# Nanobody edits on a carboxypeptidase regulatory-like domain protein

The surface that the binder covers is mostly a face of β-strands, bordered by helices and loops, and it mixes oily patches with charged ones. It belongs to a carboxypeptidase regulatory-like domain-containing protein from a Flavobacteriales bacterium. The binder is a nanobody, which meets its target mainly through three loops: CDR1, CDR2 and CDR3.

Target sequence: MRILLTAFLVGQVLLSHAVQLRVFGPVTDLETRAPLADVLVRVYKDGVKQKVLHTGVNGHYSFVLDNGSSYILRFSLPGRVTKCYAIDTHGPSWEDDNRIVDLSIEMTLFPTVPGLDLTFFDLPMGIARFTPMTGYLSWNDTYAQDIRSEVDRLMAEVAHRRQAIAAVDQRTLHQ
Starting binder sequence: QVQLQESGGGLVQAGGSLRLSCAASGNIFSLFTMGWYRQAPGKEREFVAAINLDGDTEYADSVKGRFTISRDNAKNTVYLQMNSLKPEDTAVYYCASGAQRYWGQGTQVTVSS

Modelled complex:
Amino acid sequence: MRILLTAFLVGQVLLSHAVQLRVFGPVTDLETRAPLADVLVRVYKDGVKQKVLHTGVNGHYSFVLDNGSSYILRFSLPGRVTKCYAIDTHGPSWEDDNRIVDLSIEMTLFPTVPGLDLTFFDLPMGIARFTPMTGYLSWNDTYAQDIRSEVDRLMAEVAHRRQAIAAVDQRTLHQ
Amino acid sequence: QVQLQESGGGLVQAGGSLRLSCAASGNIFSLFTMGWYRQAPGKEREFVAAINLDGDTEYADSVKGRFTISRDNAKNTVYLQMNSLKPEDTAVYYCASGAQRYWGQGTQVTVSS
Repeated sequence: MRILLTAFLVGQVLLSHAVQLRVFGPVTDLETRAPLADVLVRVYKDGVKQKVLHTGVNGHYSFVLDNGSSYILRFSLPGRVTKCYAIDTHGPSWEDDNRIVDLSIEMTLFPTVPGLDLTFFDLPMGIARFTPMTGYLSWNDTYAQDIRSEVDRLMAEVAHRRQAIAAVDQRTLHQ
Repeated sequence: QVQLQESGGGLVQAGGSLRLSCAASGNIFSLFTMGWYRQAPGKEREFVAAINLDGDTEYADSVKGRFTISRDNAKNTVYLQMNSLKPEDTAVYYCASGAQRYWGQGTQVTVSS
């Protein structure tokens, strides 16, 4: 009985982990680049909400991702457009000694604009692949190129409408 | 590339029910906001319902209280439960994702009187 239990426990101790990825960085205002505190960060693992946290007073977040999954990180603050990134950690893995690779991703948020449909930003602004066996990280350049024209068009429209709002507010202040 | 495939359409009598499904395949894009749109002959395509990754929903006024959108993220599938169907619900129903960047081919719903 003792020998069988011991052998069972030894087998479980030999489970290995691959190189892991830690994603961290600031969440900032698009115009001022000031850090944004209390940003809601929702981490989805394979489409299931795994973890929720808020940025601190310095506007930073941090997570360690499991291998073998598809992640979406969504960043929300009231009055601002929710944005996200995607990270794929699928792939073969080796036994490793707990090394963690760091990836810094700055997320810039900007205010909603009345009358402008900004639901395009529900798409990730980038898709990364992390290879657990090697710790290699790469961005999907084809994806980035595929969304570039629409992102640029929408950001130009945002800038234009925000300039119009600022001009109206300036006139109101001088009345 | 995201591929969307609708199913569950058909012919049903007024007052009846149908459940539409939209299976998404491809990369993780299928985890974004998903929506249903419809187009009757000779009319513009119109919004029906949407659901985001958190499960928040939005409905067109014409279907509110009769239609329910839901999702199963593990299956990359969104559903539209259509109850109390009326002849004016007759249309081709389209699934859409990515702020309407990706569209399915549509499924016909016909409601007879």

Residues are numbered sequentially along each chain, not by an antibody scheme. On the target, the strands supply R42, Y44, V48, S70, Y71, I72, R74, A86, I87, D88 and I127. The helices supply F120, D122, Y143, D146 and I147, and the loops D46, G47, L123 and P124. Oily side chains thus sit beside two arginines and several aspartates.

Every structure here is a computed model, and every outcome is a computed ranking, not a measured affinity. The starting binder has no confidently predicted placement on the target. Each step edits the best design so far.

Step 1. Introducing D54N in CDR2 and G98Y in CDR3 into the binder is predicted to decrease its affinity for the target. The first edit swaps a negative charge for a neutral amide, and the second puts a large ring where there was no side chain. Neither the old nor the new model places these residues reliably, so the contacts cannot say which edit hurts, or why. The start remains the best design so far.

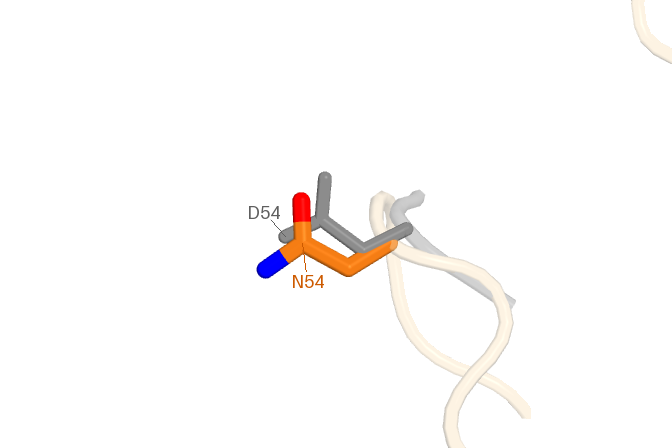
Close-up of D54N, with the old binder (gray side chain) laid onto the new pose (orange side chain); no target residue, which would be blue, is close enough to be drawn. Each close-up shows one of several predicted models, with close polar atoms joined by dashes; some don't hold up in repeat predictions, and the text doesn't count them.

Step 2. Entry for the variant with F32Y in CDR1 and D54Q in CDR2. Predicted verdict: impaired binder. F32Y adds a hydroxyl to an aromatic ring, while D54Q again removes the charge at 54, this time with a longer side chain. The placement is still uncertain before and after, so no contact explains the loss. The start is kept.

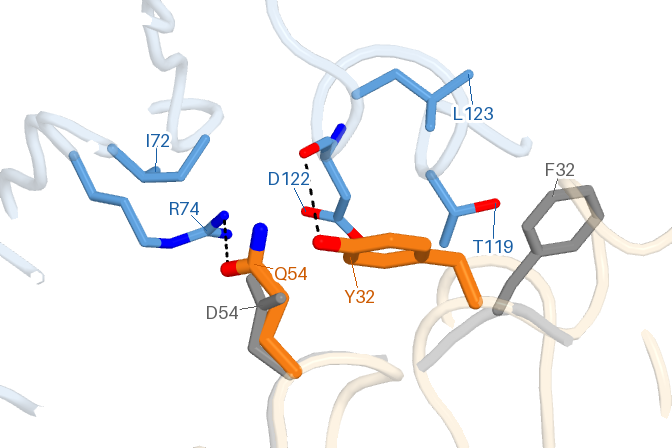
Close-up of F32Y and D54Q, with the old binder laid onto the new pose, near target residues I72, R74, T119, D122 and L123.

Step 3. Carrying L53W in CDR2 and G98W in CDR3, the binder is, by prediction, impaired in binding relative to the best design so far. Both edits bring in tryptophan, the bulkiest side chain, one in place of leucine and one in place of bare glycine. Without a trustworthy pose, the blame cannot be divided between them. The start stands.

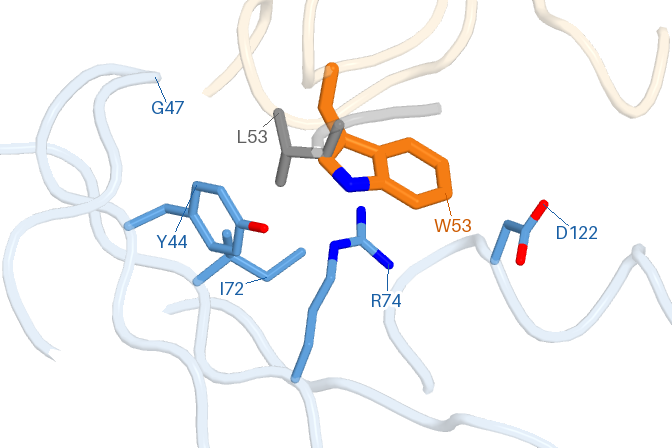
Close-up of L53W, with target residues Y44, G47, I72, R74 and D122.

Step 4. The binder bearing F29Y in CDR1 and D54P in CDR2 is predicted to engage the target less tightly than the best design so far does. Tyrosine makes position 29 more polar, and proline makes position 54 both uncharged and rigid. Either change could matter, but the models do not settle where these residues lie. Neither edit is carried forward.

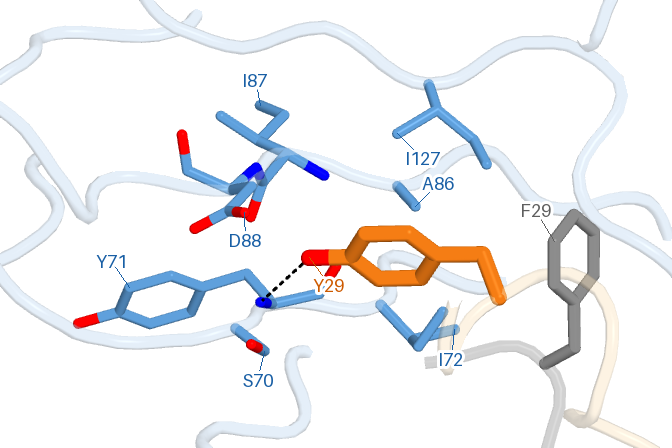
Close-up of F29Y, with target residues S70, Y71, I72, A86, I87, D88 and I127.

Step 5. Introducing L31M in CDR1 and R101P in CDR3 into the binder is predicted to decrease its affinity for the target. L31M trades one oily side chain for another, whereas R101P removes a positive charge and stiffens the loop. The second is the more drastic change chemically, but with no dependable pose that is not proof of blame. The start is still the best design so far.

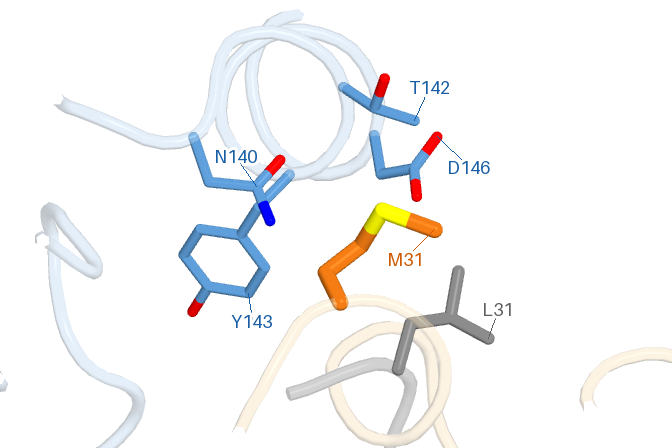
Close-up of L31M, with the old binder laid onto the new pose, near target residues N140, T142, Y143 and D146.

Step 6. Entry for the variant with S30L in CDR1 and E58K in CDR2. Predicted verdict: improved binder. The model now places L30 against the target's Y143, while K58 makes no lasting contact. An oily leucine probably suits that aromatic neighbor better than a small polar serine does. Still, the edits arrive together, so neither can claim the gain alone. Both are carried forward.

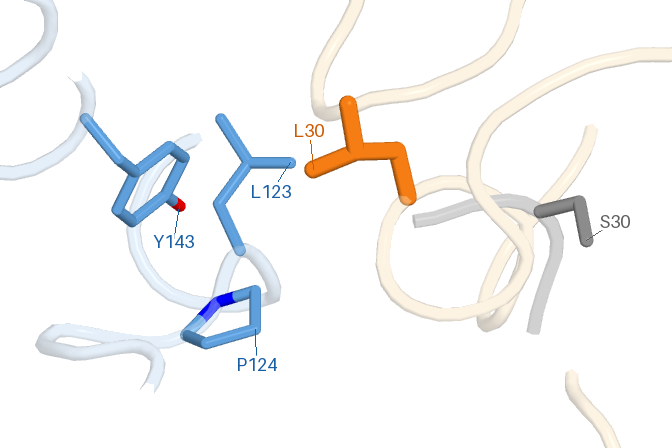
Close-up of S30L, with target residues L123, P124 and Y143.

Step 7. Carrying A99I in CDR3, the binder is, by prediction, about unchanged in binding relative to the best design so far. A99 rests against the target's F120 and L123, and I99 rests against the same pair. Isoleucine is larger but just as oily, which may be why the swap makes so little difference. The design from step 6 is kept, with A99.

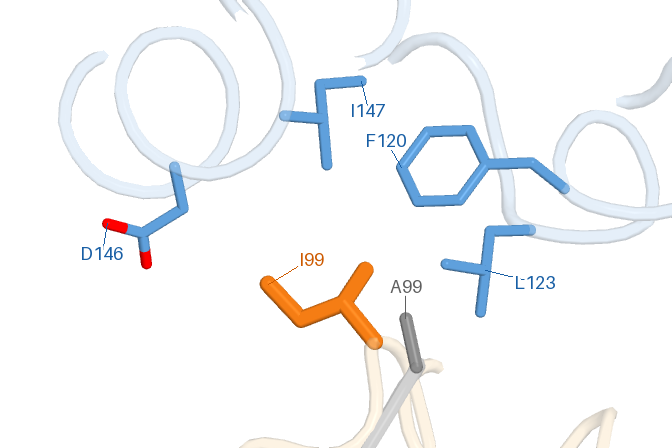
Close-up of A99I, with the old binder laid onto the new pose, near target residues F120, L123, D146 and I147.

Step 8. The binder bearing F32W in CDR1 and A99R in CDR3 is predicted to engage the target less tightly than the best design so far does. Before the change, F32 lies against Y44 and R74, and A99 against F120 and L123. Afterward, neither position is placed with confidence. A long, charged arginine is probably a poor match for the oily pair beside position 99, though F32W may share the blame. Neither edit is kept.

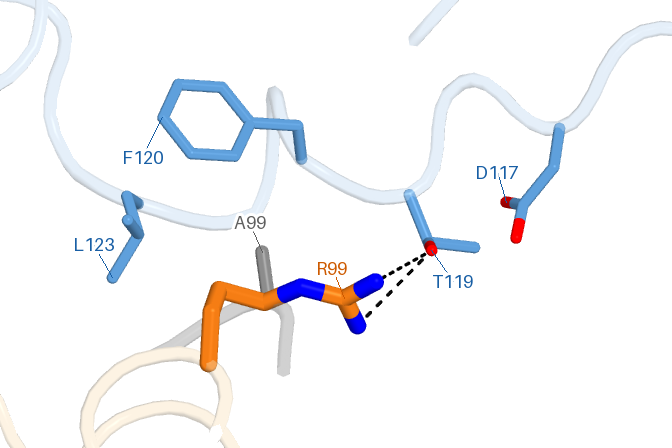
Close-up of A99R, with target residues D117, T119, F120 and L123.

Step 9. Introducing L53M in CDR2 into the binder is predicted to increase its affinity for the target greatly. This edit stands alone, so the gain is its own. Yet M53 touches the same two target residues as L53, Y44 and G47, and the model even loses a salt bridge between the binder's R101 and the target's D146. Methionine is oily like leucine but more flexible, which may help; the contacts do not explain so large a gain. M53 is carried forward.

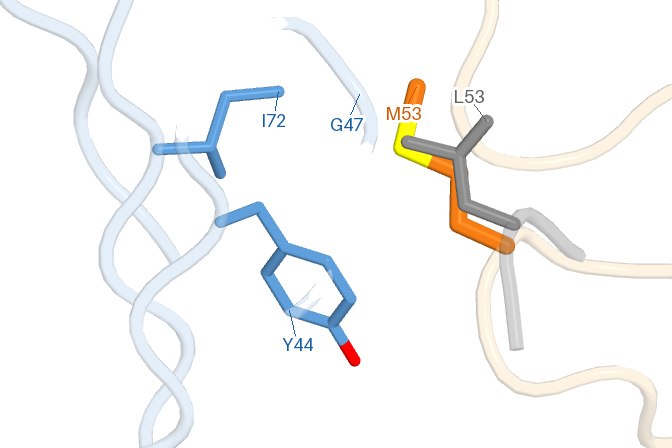
Close-up of L53M, with target residues Y44, G47 and I72.

Step 10. Entry for the variant with G98S in CDR3. Predicted verdict: severely impaired binder. G98 only grazes the target's L123, and S98 presses on it more fully, so more contact here does not mean a better ranking. Perhaps even a small side chain is too much at this spot, or the loop needs glycine's flexibility. G98 stays.

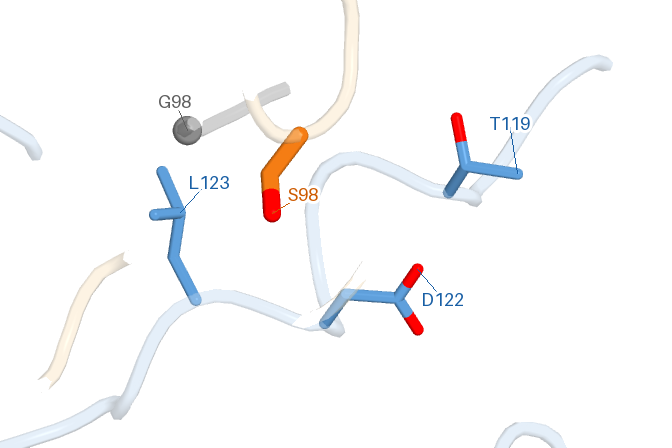
Close-up of G98S, with target residues T119, D122 and L123.

Step 11. Carrying F32H in CDR1 and R101W in CDR3, the binder is, by prediction, greatly impaired in binding relative to the best design so far. H32 leaves Y44 and R74 and settles against D122. R101 had rested on F120 and hydrogen-bonded to the backbone of D146; W101 covers F120, L123 and E150 but loses that hydrogen bond. The lost polar link may outweigh the added packing, although the two edits cannot be separated. The design from step 9 is kept.

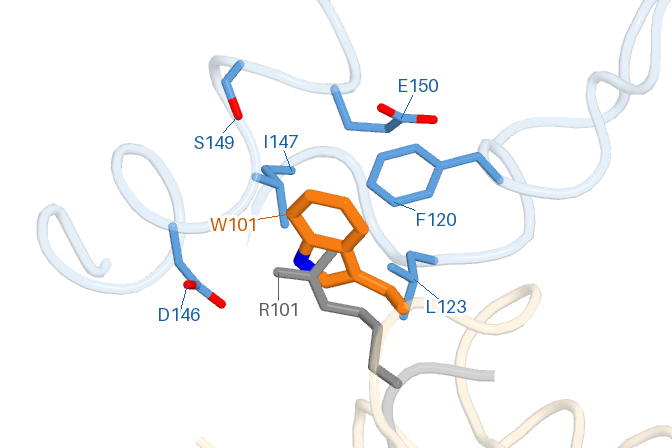
Close-up of R101W, with target residues F120, L123, D146, I147, S149 and E150.

Step 12. The binder bearing L30R in CDR1 and R101L in CDR3 is predicted to engage the target far less tightly than the best design so far does. L30 gives up L123 and Y143, and R30 forms a salt bridge with D46 instead. L101 keeps only oily contact, with L123. The whole pose shifts, and F29 loses S70, I72 and A86. One new salt bridge probably does not repay that lost oily contact. Both edits are dropped.

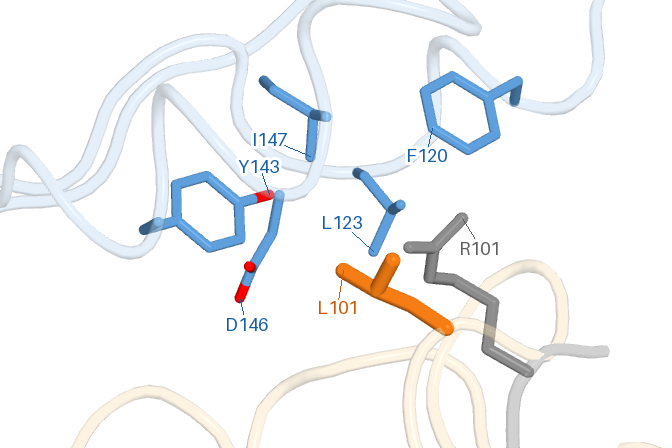
Close-up of R101L, with target residues F120, L123, Y143, D146 and I147.

Step 13. Introducing L31I and F32G, neighbors in CDR1, into the binder is predicted to increase its affinity for the target greatly. F32 gives up Y44 and R74, while G32 merely skims D122 and L123, and I31 lightly meets L123. Around them, I28 gains S70, F29 gains I87, and M53 exchanges G47 for I72. D54 loses its salt bridge with K49. Removing a bulky ring may let its neighbors settle better, but the two edits are not tested apart. Both are carried forward.

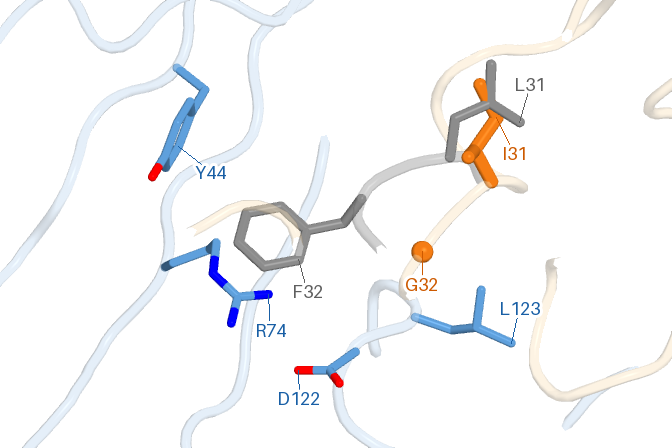
Close-up of L31I and F32G, with target residues Y44, R74, D122 and L123.

Step 14. Entry for the variant with R101F in CDR3. Predicted verdict: severely impaired binder. R101 now only brushes L123, D146 and I147, whereas F101 sits firmly against F120, D146, I147 and E150. But the pose shifts: L30 loses Y143, and D54 no longer packs against R42 and R74. The bulky ring probably gains its contacts at the expense of better ones elsewhere. R101 stays.

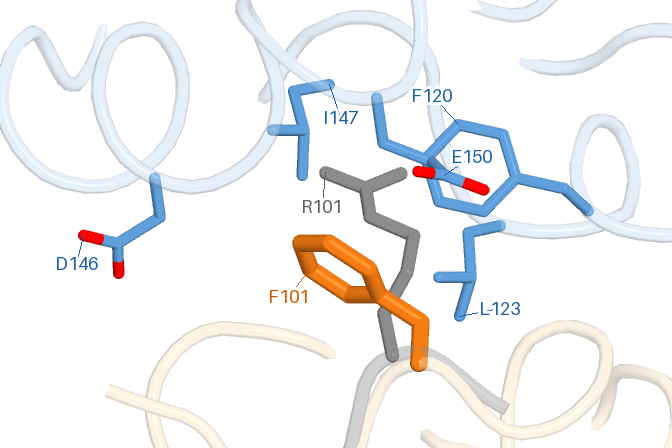
Close-up of R101F, with the old binder laid onto the new pose, near target residues F120, L123, D146, I147 and E150.

Step 15. Carrying G32K in CDR1 and D54M in CDR2, the binder is, by prediction, greatly impaired in binding relative to the best design so far. D54 forms salt bridges with R42 and R74 and a hydrogen bond with Y44; in the variant, neither edited residue has a reliable placement. Methionine has no charge to offer two arginines, which likely costs much, though G32K may add to the harm. The design from step 13 is kept.

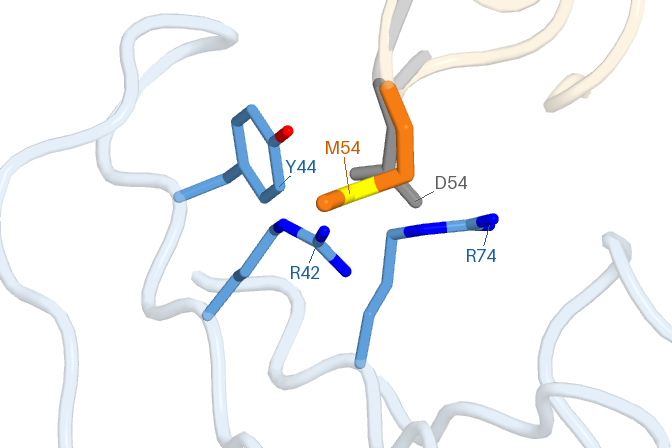
Close-up of D54M, with the variant laid onto the earlier design's pose, near target residues R42, Y44 and R74.

Step 16. The binder bearing I31M in CDR1 and D54E in CDR2 is predicted to engage the target far less tightly than the best design so far does. E54 keeps the negative charge, the hydrogen bond to Y44 and the salt bridge with R74, but loses the one with R42. M31 has no lasting contact, and I28 leaves S70. Glutamate's extra length may spoil the fit between the two arginines, but I31M clouds the verdict. Neither edit is kept.

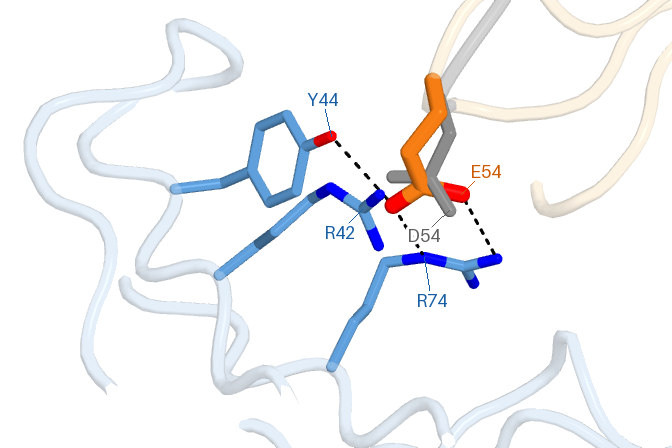
Close-up of D54E, with target residues R42, Y44 and R74.

The overall best is therefore the design from step 13, carrying S30L, L31I, F32G, L53M and E58K. It is predicted to bind far better than the start, and its modelled interface is confident.

Final binder sequence: QVQLQESGGGLVQAGGSLRLSCAASGNIFLIGTMGWYRQAPGKEREFVAAINMDGDTKYADSVKGRFTISRDNAKNTVYLQMNSLKPEDTAVYYCASGAQRYWGQGTQVTVSS

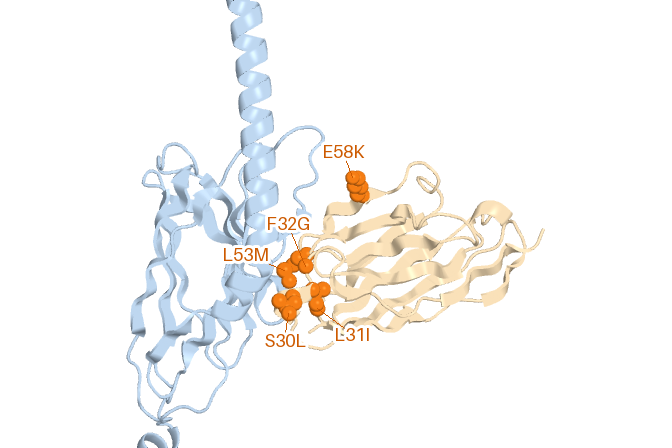
The whole final complex, with the target in pale blue, the binder in pale orange, and the side chains that differ from the start as orange spheres.

What does this target want from a binder? The predictions favor an oily CDR1 on the strand face: I28 against D46 and S70, and F29 among S70, I72, A86, I87, D88 and I127. They also favor leucine at 30, against Y143, and T33 hydrogen-bonded to D122. Isoleucine at 31 beside glycine at 32 ranks best, though that pair is tested only together.

In CDR2, they favor a flexible, oily methionine at 53, which packs on Y44, I72 and R74 while its backbone hydrogen-bonds to Y44. Position 54 wants a short, negatively charged side chain facing R42 and R74. All five replacements there rank worse, though each comes with a second edit.

In CDR3, the predictions favor bare glycine at 98 and a small or oily residue at 99, near F120. They also favor keeping R101, even though it touches the target only lightly in the final model: proline, tryptophan, leucine and phenylalanine all rank worse, and phenylalanine does so as a lone edit. What they advise against is bulk at 98, lost or lengthened charge at 54, and extra contact bought by shifting the whole pose.